Designing a nanobody against a putative Variovorax lipoprotein

The target was a putative lipoprotein from an unclassified Variovorax, possibly a single domain of it: MKKLFAIALTALAVAGCVAPRPTVAVKTKFDPAEHAAYLAKGSTKVTGQAFLRQQGGGTVTCAGARAVLLPATAYFRESTDLLVKGSTVDNKDNKPGPAYSGLLRETRCDAQGNFEFEGVPAGRYIVMSEVSWVIASSRQGGLVRREVNVVEGGSNRFLLSDADR

The starting nanobody, numbered sequentially like the target rather than by an antibody scheme: QVQLQESGGGLVQAGGSLRLSCAASGTISGLSVFGWYRQAPGKERELVASILFSIGTNYADSVKGRFTISRDNAKNTVYLQMNSLKPEDTAVYYCAVDNYPGSGSADDYDYWGQGTQVTVSS

Modelled complex:
């Protein structure tokens, strides 16, 4: 409507008109074979806590927030980097598809800021969450992200803190 | 499938404030990004603000310090608090969801609401 009418008007200046805000494509192609092992049933529990320190010295956890676990592949390293930058992303022809929805594991941090994922196969993962609080109507805190190695039979407890911002 | 419903637009004098709301329904990925976009007459649609989770915010330079995006994860509702409004902020404002990455739903990035008009008079 307005955009089409404006495009028709600005069609006279399309070569010189303001370009749409660029989208950023994920350059790494999603490879199903590389990700297949991450969909397997694992026996490992992955646990942890996320927290940040306030300027006044207090500590806030991720209590009530989402926590996610993703394969630490080149694809997800690149795609999560673009997400945290706030980029407008074009990934339509490069999405994993419904058969791979299990690559994203989700949970919530409990009241103490602990998160837990069950049935995780061994491998390398990206853990992401957030810690936030409100001071004088201003939201403070940040995203936390850490690449971790999940080992069968090992301790798979990971802390995310100020260093993981 | 995601449905978005904006509210809170209207007419306001320069220097005034408005609060836009966007209620989302349907399946929202754990890594979805909500955004507010705007389109003024004769201009291309532009990003105003975006949010990942409830804290991963990004703003257009033209609105930094004046606009605040926030998200209520319990309700999947996203807000845009617009303060110190200028005539240049006049536009249709759209809520959008990018369900990237990790979306299990085929081709569901770029869900958009119908838009809400914001008009700032001088």
């Amino acid at each position: 409507m307005k955009k089409l009418f404006a495009i028709a008007l600005t069609a006279l200046a399309v070569a010189g008109c303001v370009a749409p805000r660029p989208t950023v494509a994920v350059k790494t192609k999603f490879d199903p074979a590389e990700h297949a092992a991450y969909l397997a049933k694992g026996s490992t529990k992955v646990t942890g806590q996320a927290f940040l320190r306030q300027q006044g010295g207090g500590t806030v956890t991720c209590a009530g927030a989402r926590a996610v676990l993703l394969p630490a592949t080149a694809y997800f390293r690149e795609s999560t980097d673009l997400l945290v930058k706030g980029s407008t992303v074009d990934n339509k022809d490069n999405k994993p598809g419904p058969a791979y929805s299990g690559l994203l594991r989700e949970t919530r941090c409990d009241a103490q800021g602990n998160f837990e994922f069950e049935g995780v196969p061994a491998g390398r993962y990206i853990v992401m969450s957030e810690v936030s609080w409100v001071i004088a109507s201003s939201r403070q805190g940040g995203l936390v992200r850490r690449e971790v190695n999940v080992v069968e039979g090992g301790s798979n407890r990971f802390l995310l803190s100020d260093a993981d911002r | 499938q995601v449905q978005l419903q904006e509210s809170g637009g209207g007419l306001v004098q320069a220097g005034g404030s408005l609060r836009l709301s966007c209620a989302a329904s349907g399946t929202i990925s754990g890594l979805s990004v909500f955004g507010w976009y705007r389109q003024a007459p004769g201009k291309e649609r532009e990003l105003v603000a975006s949010i990942l989770f409830s804290i991963g915010t990004n703003y257009a330079d033209s609105v930094k310090g004046r606009f605040t995006i926030s998200r209520d994860n319990a309700k999947n509702t996203v807000y845009l608090q617009m303060n110190s409004l200028k005539p240049e902020d006049t536009a249709v404002y759209y809520c959008a969801v990018d369900n990237y990455p990790g979306s299990g739903s085929a081709d569901d990035y770029d869900y958009w609401g119908q838009g809400t008009q914001v008009t700032v008079s001088s």

All structures and binding effects described here were computed, not measured.

Round 1 made Phe53→Ser + Asn58→Leu in the binder's CDR2 and was predicted to diminish binding. Phe53 had lain against the target's Arg66, Val68, Glu130 and Leu143, while Asn58 had hydrogen-bonded to the backbone of target Gly86. The variant docked differently, with Ser53 beside target Leu83 and Leu58 only grazing target Ser101. Either loss could have mattered, and the starting sequence remained the working design.

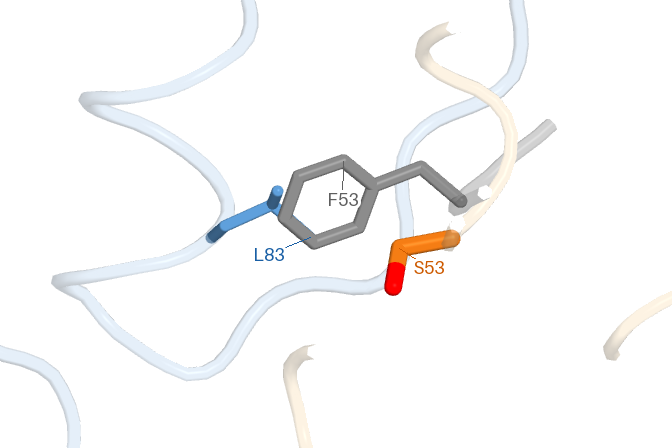
Phe53→Ser near target Leu83, with the old binder laid onto the new pose; old side chains are gray, new ones orange and target residues blue. Dashes in these pictures mark polar contacts in a single prediction; the description keeps to bonds found in a majority of the models.

Round 2, Leu31→Pro + Leu52→Asn + Phe53→Val + Tyr100→Thr, was far inferior by the score. No reliable binding arrangement emerged. Leu31 in CDR1 had occupied a hydrophobic patch of target Val68, Leu70, Leu83, Leu104 and Met128. Binder Leu52 and Tyr100 had also touched Leu83, and Tyr100 had hydrogen-bonded to target Ser79. Trimming so much nonpolar surface across all three loops probably left too little to anchor the binder.

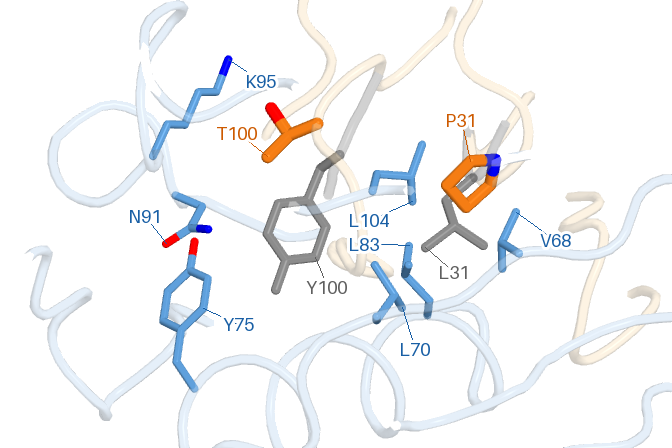
Tyr100→Thr and Leu31→Pro laid onto the earlier pose, with target Val68, Leu70, Leu83, Asn91 and Leu104.

Round 3 combined Phe53→Ser + Ile55→Leu + Gly56→Thr + Asp107→Asn, giving what was expected to be a much weaker binder. It could not be placed with confidence. Ile55 had made a backbone hydrogen bond to target Glu130 and fitted against Ser132 and the stretch from Arg139 to Leu143, whereas binder Gly56 and Asp107 had made only glancing contacts. Changing positions 53 and 55 together was the likelier cause, although neither was isolated.

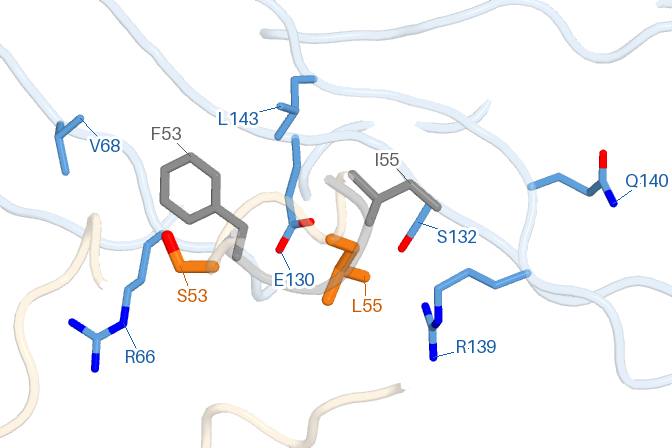
Ile55→Leu and Phe53→Ser laid onto the earlier pose, with target Arg66, Val68, Glu130, Arg139 and Leu143.

In round 4, Leu31→Asp + Ile55→Asn was predicted to diminish binding sharply. Again the model found no dependable complex. Both substitutions made well-embedded aliphatic side chains polar. Aspartate seemed especially unsuited to the target's patch around Val68 and Leu70, since burying a carboxylate strips it of water without supplying a partner.

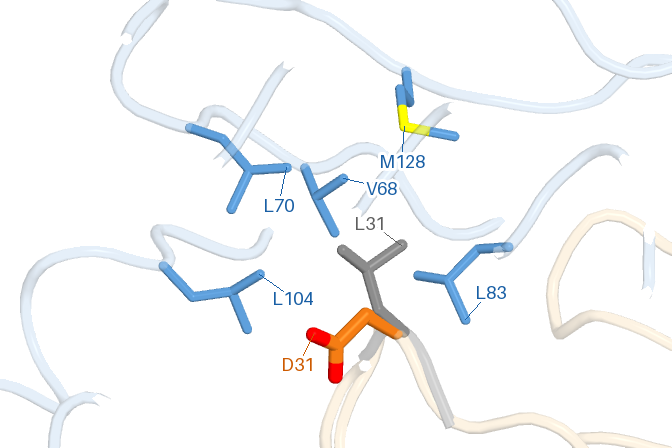
Leu31→Asp laid onto the earlier pose, with target Val68, Leu70, Leu83, Leu104 and Met128.

Round 5 tried Phe53→Asn + Ser54→Gly, which was inferior by the score. Ser54 had hydrogen-bonded to target Glu130 through both backbone and side chain. The binder now sat in another orientation, with Asn53 against target Leu83 and the Gly54 backbone bonded to target Asn91. As in round 1, a small polar residue at 53 accompanied CDR2 leaving its site. The starting sequence was still the working design.

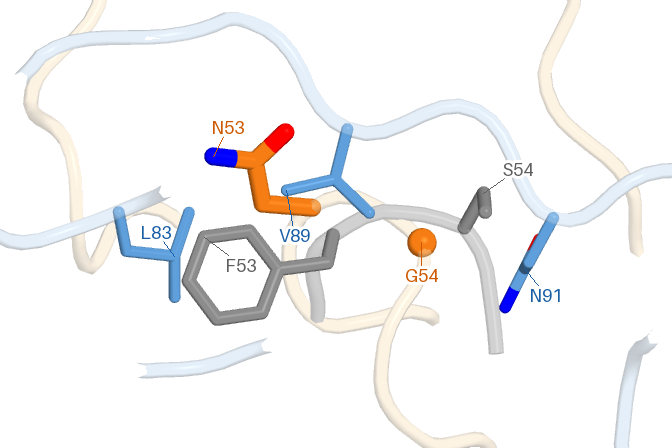
Phe53→Asn and Ser54→Gly with target Leu83, Val89 and Asn91, the old binder laid onto the new pose.

Round 6 made one CDR3 substitution, Ser103→Ala, and it was predicted to boost binding. Serine had only brushed target Gly97. With the binder somewhat repositioned, Ala103 formed a backbone-to-backbone hydrogen bond with Val89 on a target strand, and the backbone of binder Asp108 bonded to target Lys95. A methyl group cannot make such bonds, so alanine presumably helped by favoring a different loop conformation. This became the working design.

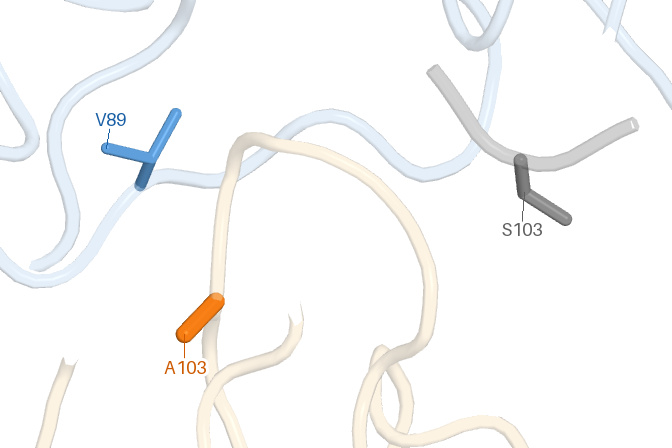
Ser103→Ala with target Val89, the old binder laid onto the new pose.

Gly30→Pro + Pro101→Met, in round 7, was superior by the score. Gly30 had offered a backbone hydrogen bond to target Glu106. Pro30 bonded through its backbone to Arg66 instead and laid its ring against the target's Val68, Leu104 and Glu106. In CDR3, Pro101 had touched target Phe76 and bonded to Asn91; the longer Met101 lay along the target helix at Ser79 and Leu83. As the binder adjusted, its Tyr100 picked up a backbone bond to Asn91, though its Leu31 and Phe53 lost target Met128. Added nonpolar contact plausibly explained the gain, and both substitutions were kept.

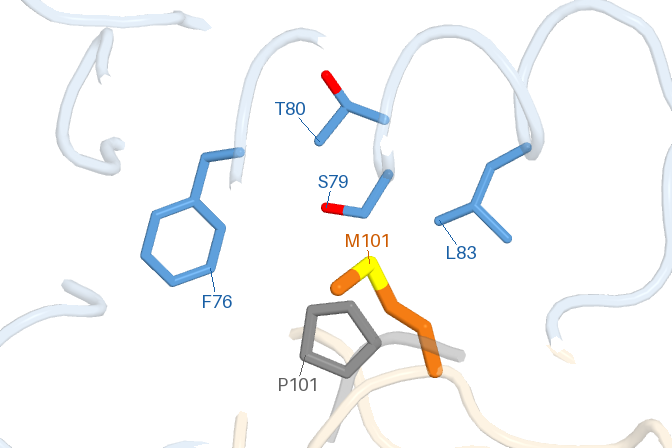
Pro101→Met with target Phe76, Ser79, Thr80 and Leu83.

Round 8 introduced Phe53→Leu + Asp98→Asn + Asn99→Met + Asp107→Glu, and the variant was expected to be a stronger binder. Leu53 kept target Glu130 and exchanged Val68 and Leu143 for Arg66, so an aromatic ring was not essential. Glu107 rested against target Lys92, which the shorter aspartate had scarcely reached, and made a backbone bond to Lys95. Asn98 gave up a salt bridge to Lys95, and position 99 stayed peripheral. Binder Asn73, in the framework, gained a hydrogen bond to the backbone of target Gly64. Credit could not be divided, and all four entered the working design.

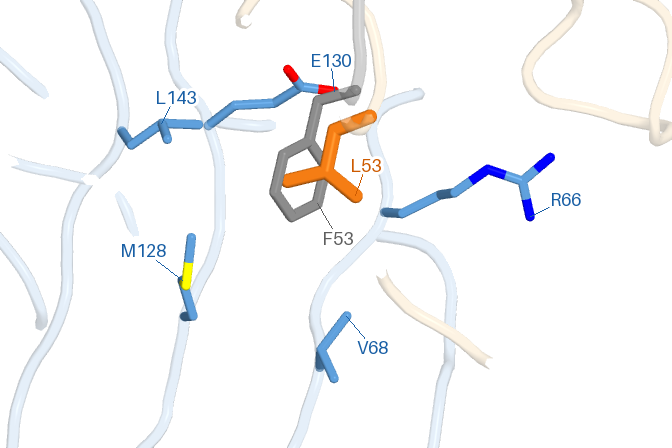
Phe53→Leu with target Arg66, Val68, Met128, Glu130 and Leu143.

Round 9, Pro30→Gly + Met101→Ser + Ala103→Gly + Asp108→Glu, was predicted to diminish binding. The nanobody adopted another orientation. Position 30 left the target's Val68 and Leu104, position 101 left the helix, and Gly103 paired with target Ser132 instead of Val89. Glu108 found a salt bridge with target Arg108, but this apparently did not make up for the abandoned contacts.

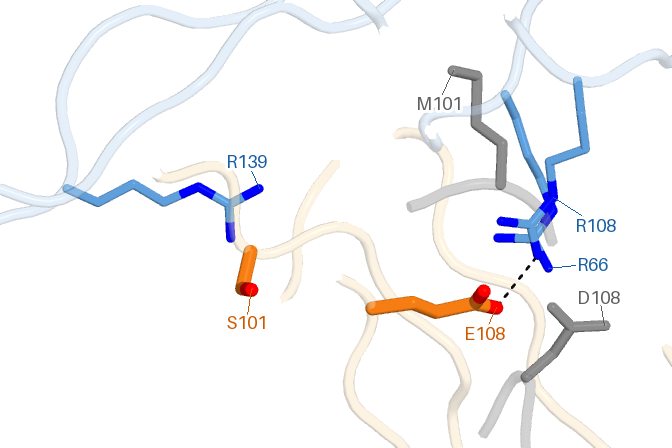
Met101→Ser and Asp108→Glu with target Arg66, Arg108 and Arg139, the old binder laid onto the new pose.

Round 10 changed CDR3 with Asn98→Leu + Tyr100→Trp + Ser105→Thr + Asp110→Glu and was far inferior by the score. No trustworthy placement was obtained. Binder Tyr100 had nestled against the target's Lys95, Pro96 and Tyr100, and binder Asp110 had formed a salt bridge with Lys95. Positions 98 and 105 had made little contact. That niche may have been particular about shape, and the bridge about side-chain length, but the causes could not be separated.

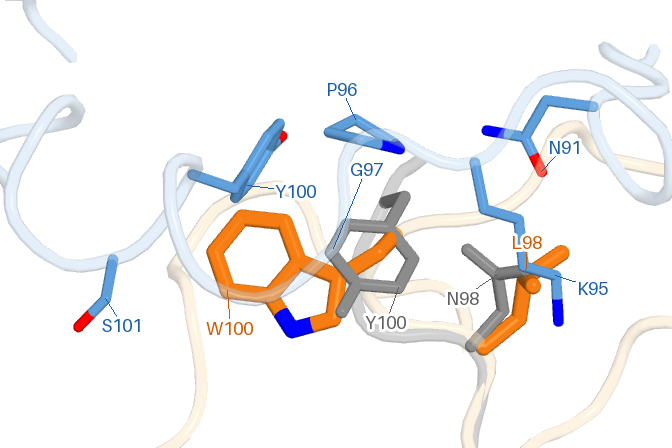
Tyr100→Trp and Asn98→Leu laid onto the earlier pose, with target Asn91, Lys95, Pro96 and Tyr100.

Round 11 gave Pro30→Tyr + Leu52→Ile + Asn58→Asp + Asp108→Glu, expected to be a weaker binder. Ile52 and Asp58 kept their contacts with target Leu83 and Arg21, respectively. Tyr30 hydrogen-bonded to target Glu106 and Glu130, but neighboring Leu31 lost target Leu70 and Leu104. Glu108 lay against the like-charged target Asp90 and lacked aspartate's bond to the Lys92 backbone. A poorer fit at either site could have outweighed the new bonds.

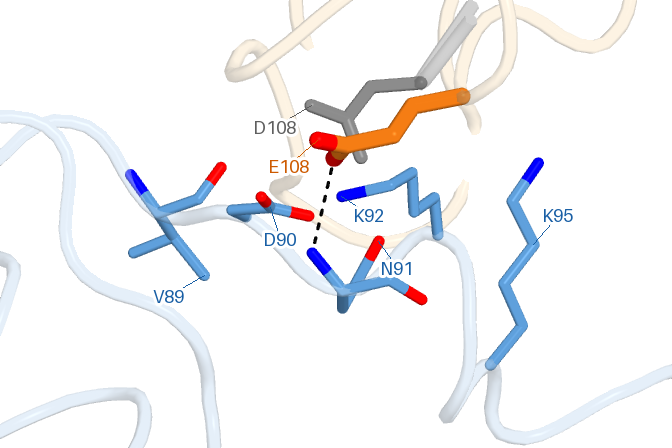
Asp108→Glu with target Val89, Asp90, Asn91, Lys92 and Lys95.

In round 12, Thr57→Leu + Asn58→Asp + Gly102→Asn + Gly104→Leu was predicted to diminish binding greatly. Position 57 remained marginal, and Asp58 lost target Arg21. Asn102 bonded to the backbone of target Val89, but Leu104, now against target Asp90, lacked the backbone pairing that Gly104 had made with Val89. The binder moved, and its Leu53 and Ile55 lost interactions with target Glu130. Larger side chains in CDR3 may have dislodged CDR2 as well.

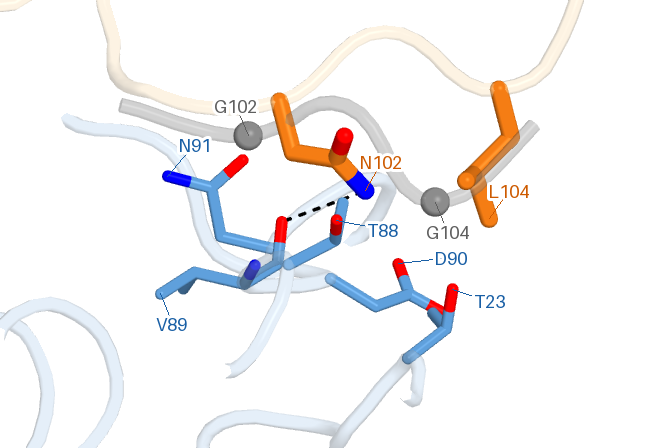
Gly104→Leu and Gly102→Asn with target Thr88, Val89, Asp90 and Asn91.

Round 13 tested Pro30→Gly alone, and the reversion was inferior by the score. Glycine regained its backbone bond to target Glu106 but gave up the ring's contacts with Val68 and Leu104. Binder Asn73 also lost target Gly64, and Met101 lost target Ser79. This isolated a benefit of proline, probably from its nonpolar surface and its stiffening of CDR1.

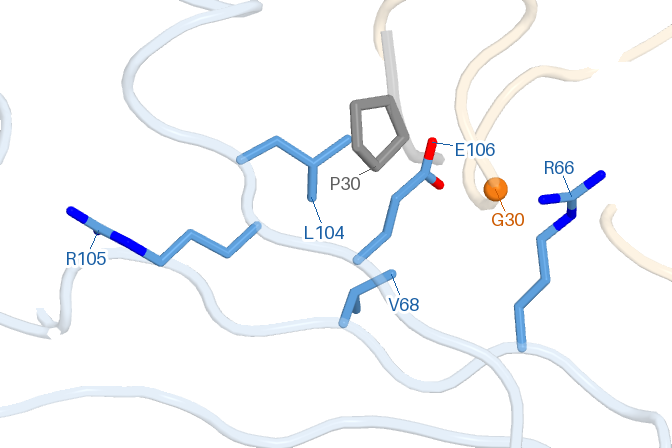
Pro30→Gly with target Arg66, Val68, Leu104 and Glu106.

Round 14, Leu31→Phe + Gly102→Asp + Gly104→Asp + Asp110→Leu, was expected to be a far weaker binder. Phe31 covered more of the hydrophobic patch, reaching target Leu83 and Met128. However, neither new aspartate held a lasting contact, the pairing of position 104 with target Val89 vanished, and Leu110 traded the Lys95 salt bridge for contact with target Thr88. The displaced binder gained some contacts and lost others. The CDR3 losses seemed the likelier cause, leaving phenylalanine's own effect unknown.

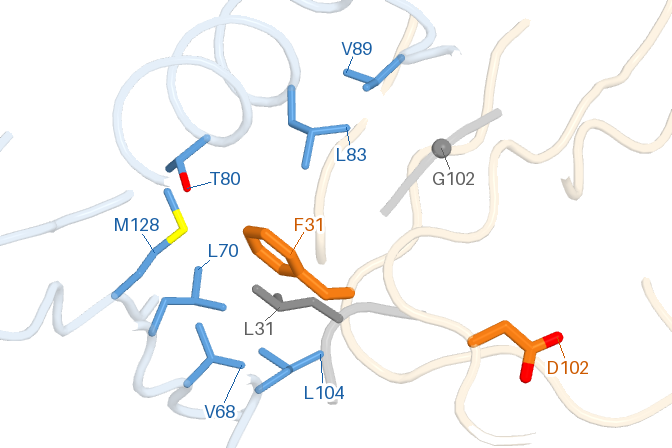
Leu31→Phe and Gly102→Asp with target Val68, Leu70, Leu83, Val89, Leu104 and Met128.

Round 15 made Leu52→Arg, which was predicted to leave binding essentially unchanged. Arginine still lay against target Leu83, presumably using its aliphatic stem. Gains for CDR2 at the target's Glu106, Met128 and Glu130 came with losses for the binder at Arg66, Val68 and Leu70. The substitution was not kept.

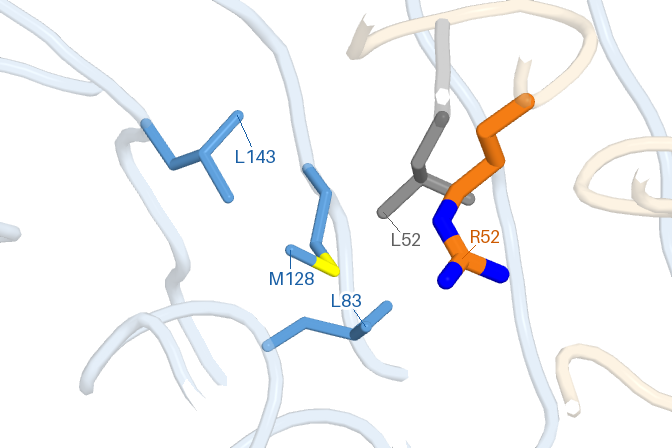
Leu52→Arg with target Leu83, Met128 and Leu143.

The best design was therefore that of round 8, carrying Gly30→Pro + Phe53→Leu + Asp98→Asn + Asn99→Met + Pro101→Met + Ser103→Ala + Asp107→Glu. It was far superior to the start by the score, with a confidently modelled interface.

Its sequence was: QVQLQESGGGLVQAGGSLRLSCAASGTISPLSVFGWYRQAPGKERELVASILLSIGTNYADSVKGRFTISRDNAKNTVYLQMNSLKPEDTAVYYCAVNMYMGAGSAEDYDYWGQGTQVTVSS

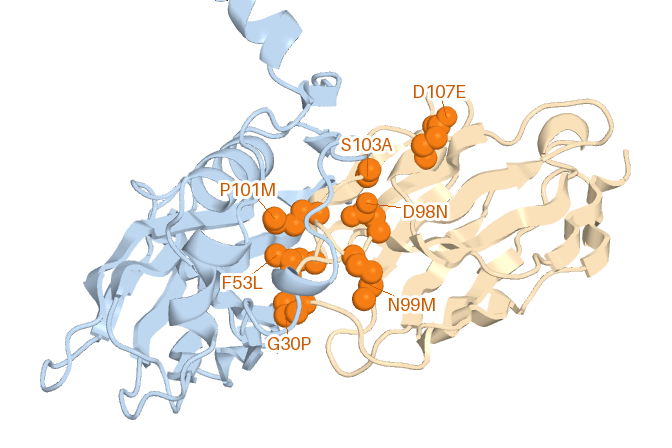
The final complex, with the target pale blue, the binder pale orange and side chains that differ from the start as orange spheres.

For this target, the predictions favored nonpolar side chains on its hydrophobic surfaces: binder Pro30 and Leu31 over target Val68, Leu70 and Leu104, and binder Met101 along the helix at Phe76, Ser79 and Leu83. In CDR2 they favored hydrophobic residues at 53 and 55, flanking a Ser54 that hydrogen-bonded to target Glu130, while position 52 accepted leucine or arginine. In CDR3 they favored tyrosine at 100 and a compact Gly102, Ala103 and Gly104 segment that could pair with the backbone of target Val89. Acidic residues at binder 107, 108 and 110 lay by target Lys92 and Lys95, although Asp108 also sat close to the like-charged target Asp90.

The predictions disfavored glycine at binder position 30 and variants with polar residues at 31, 53 or 55, larger residues at 102 and 104, or replacements for Tyr100, Asp108 or Asp110. Only the preferences for Pro30 over glycine and Ala103 over serine, and the tolerance at 52, were tested singly; the rest were inferred from combined substitutions and modelled contacts.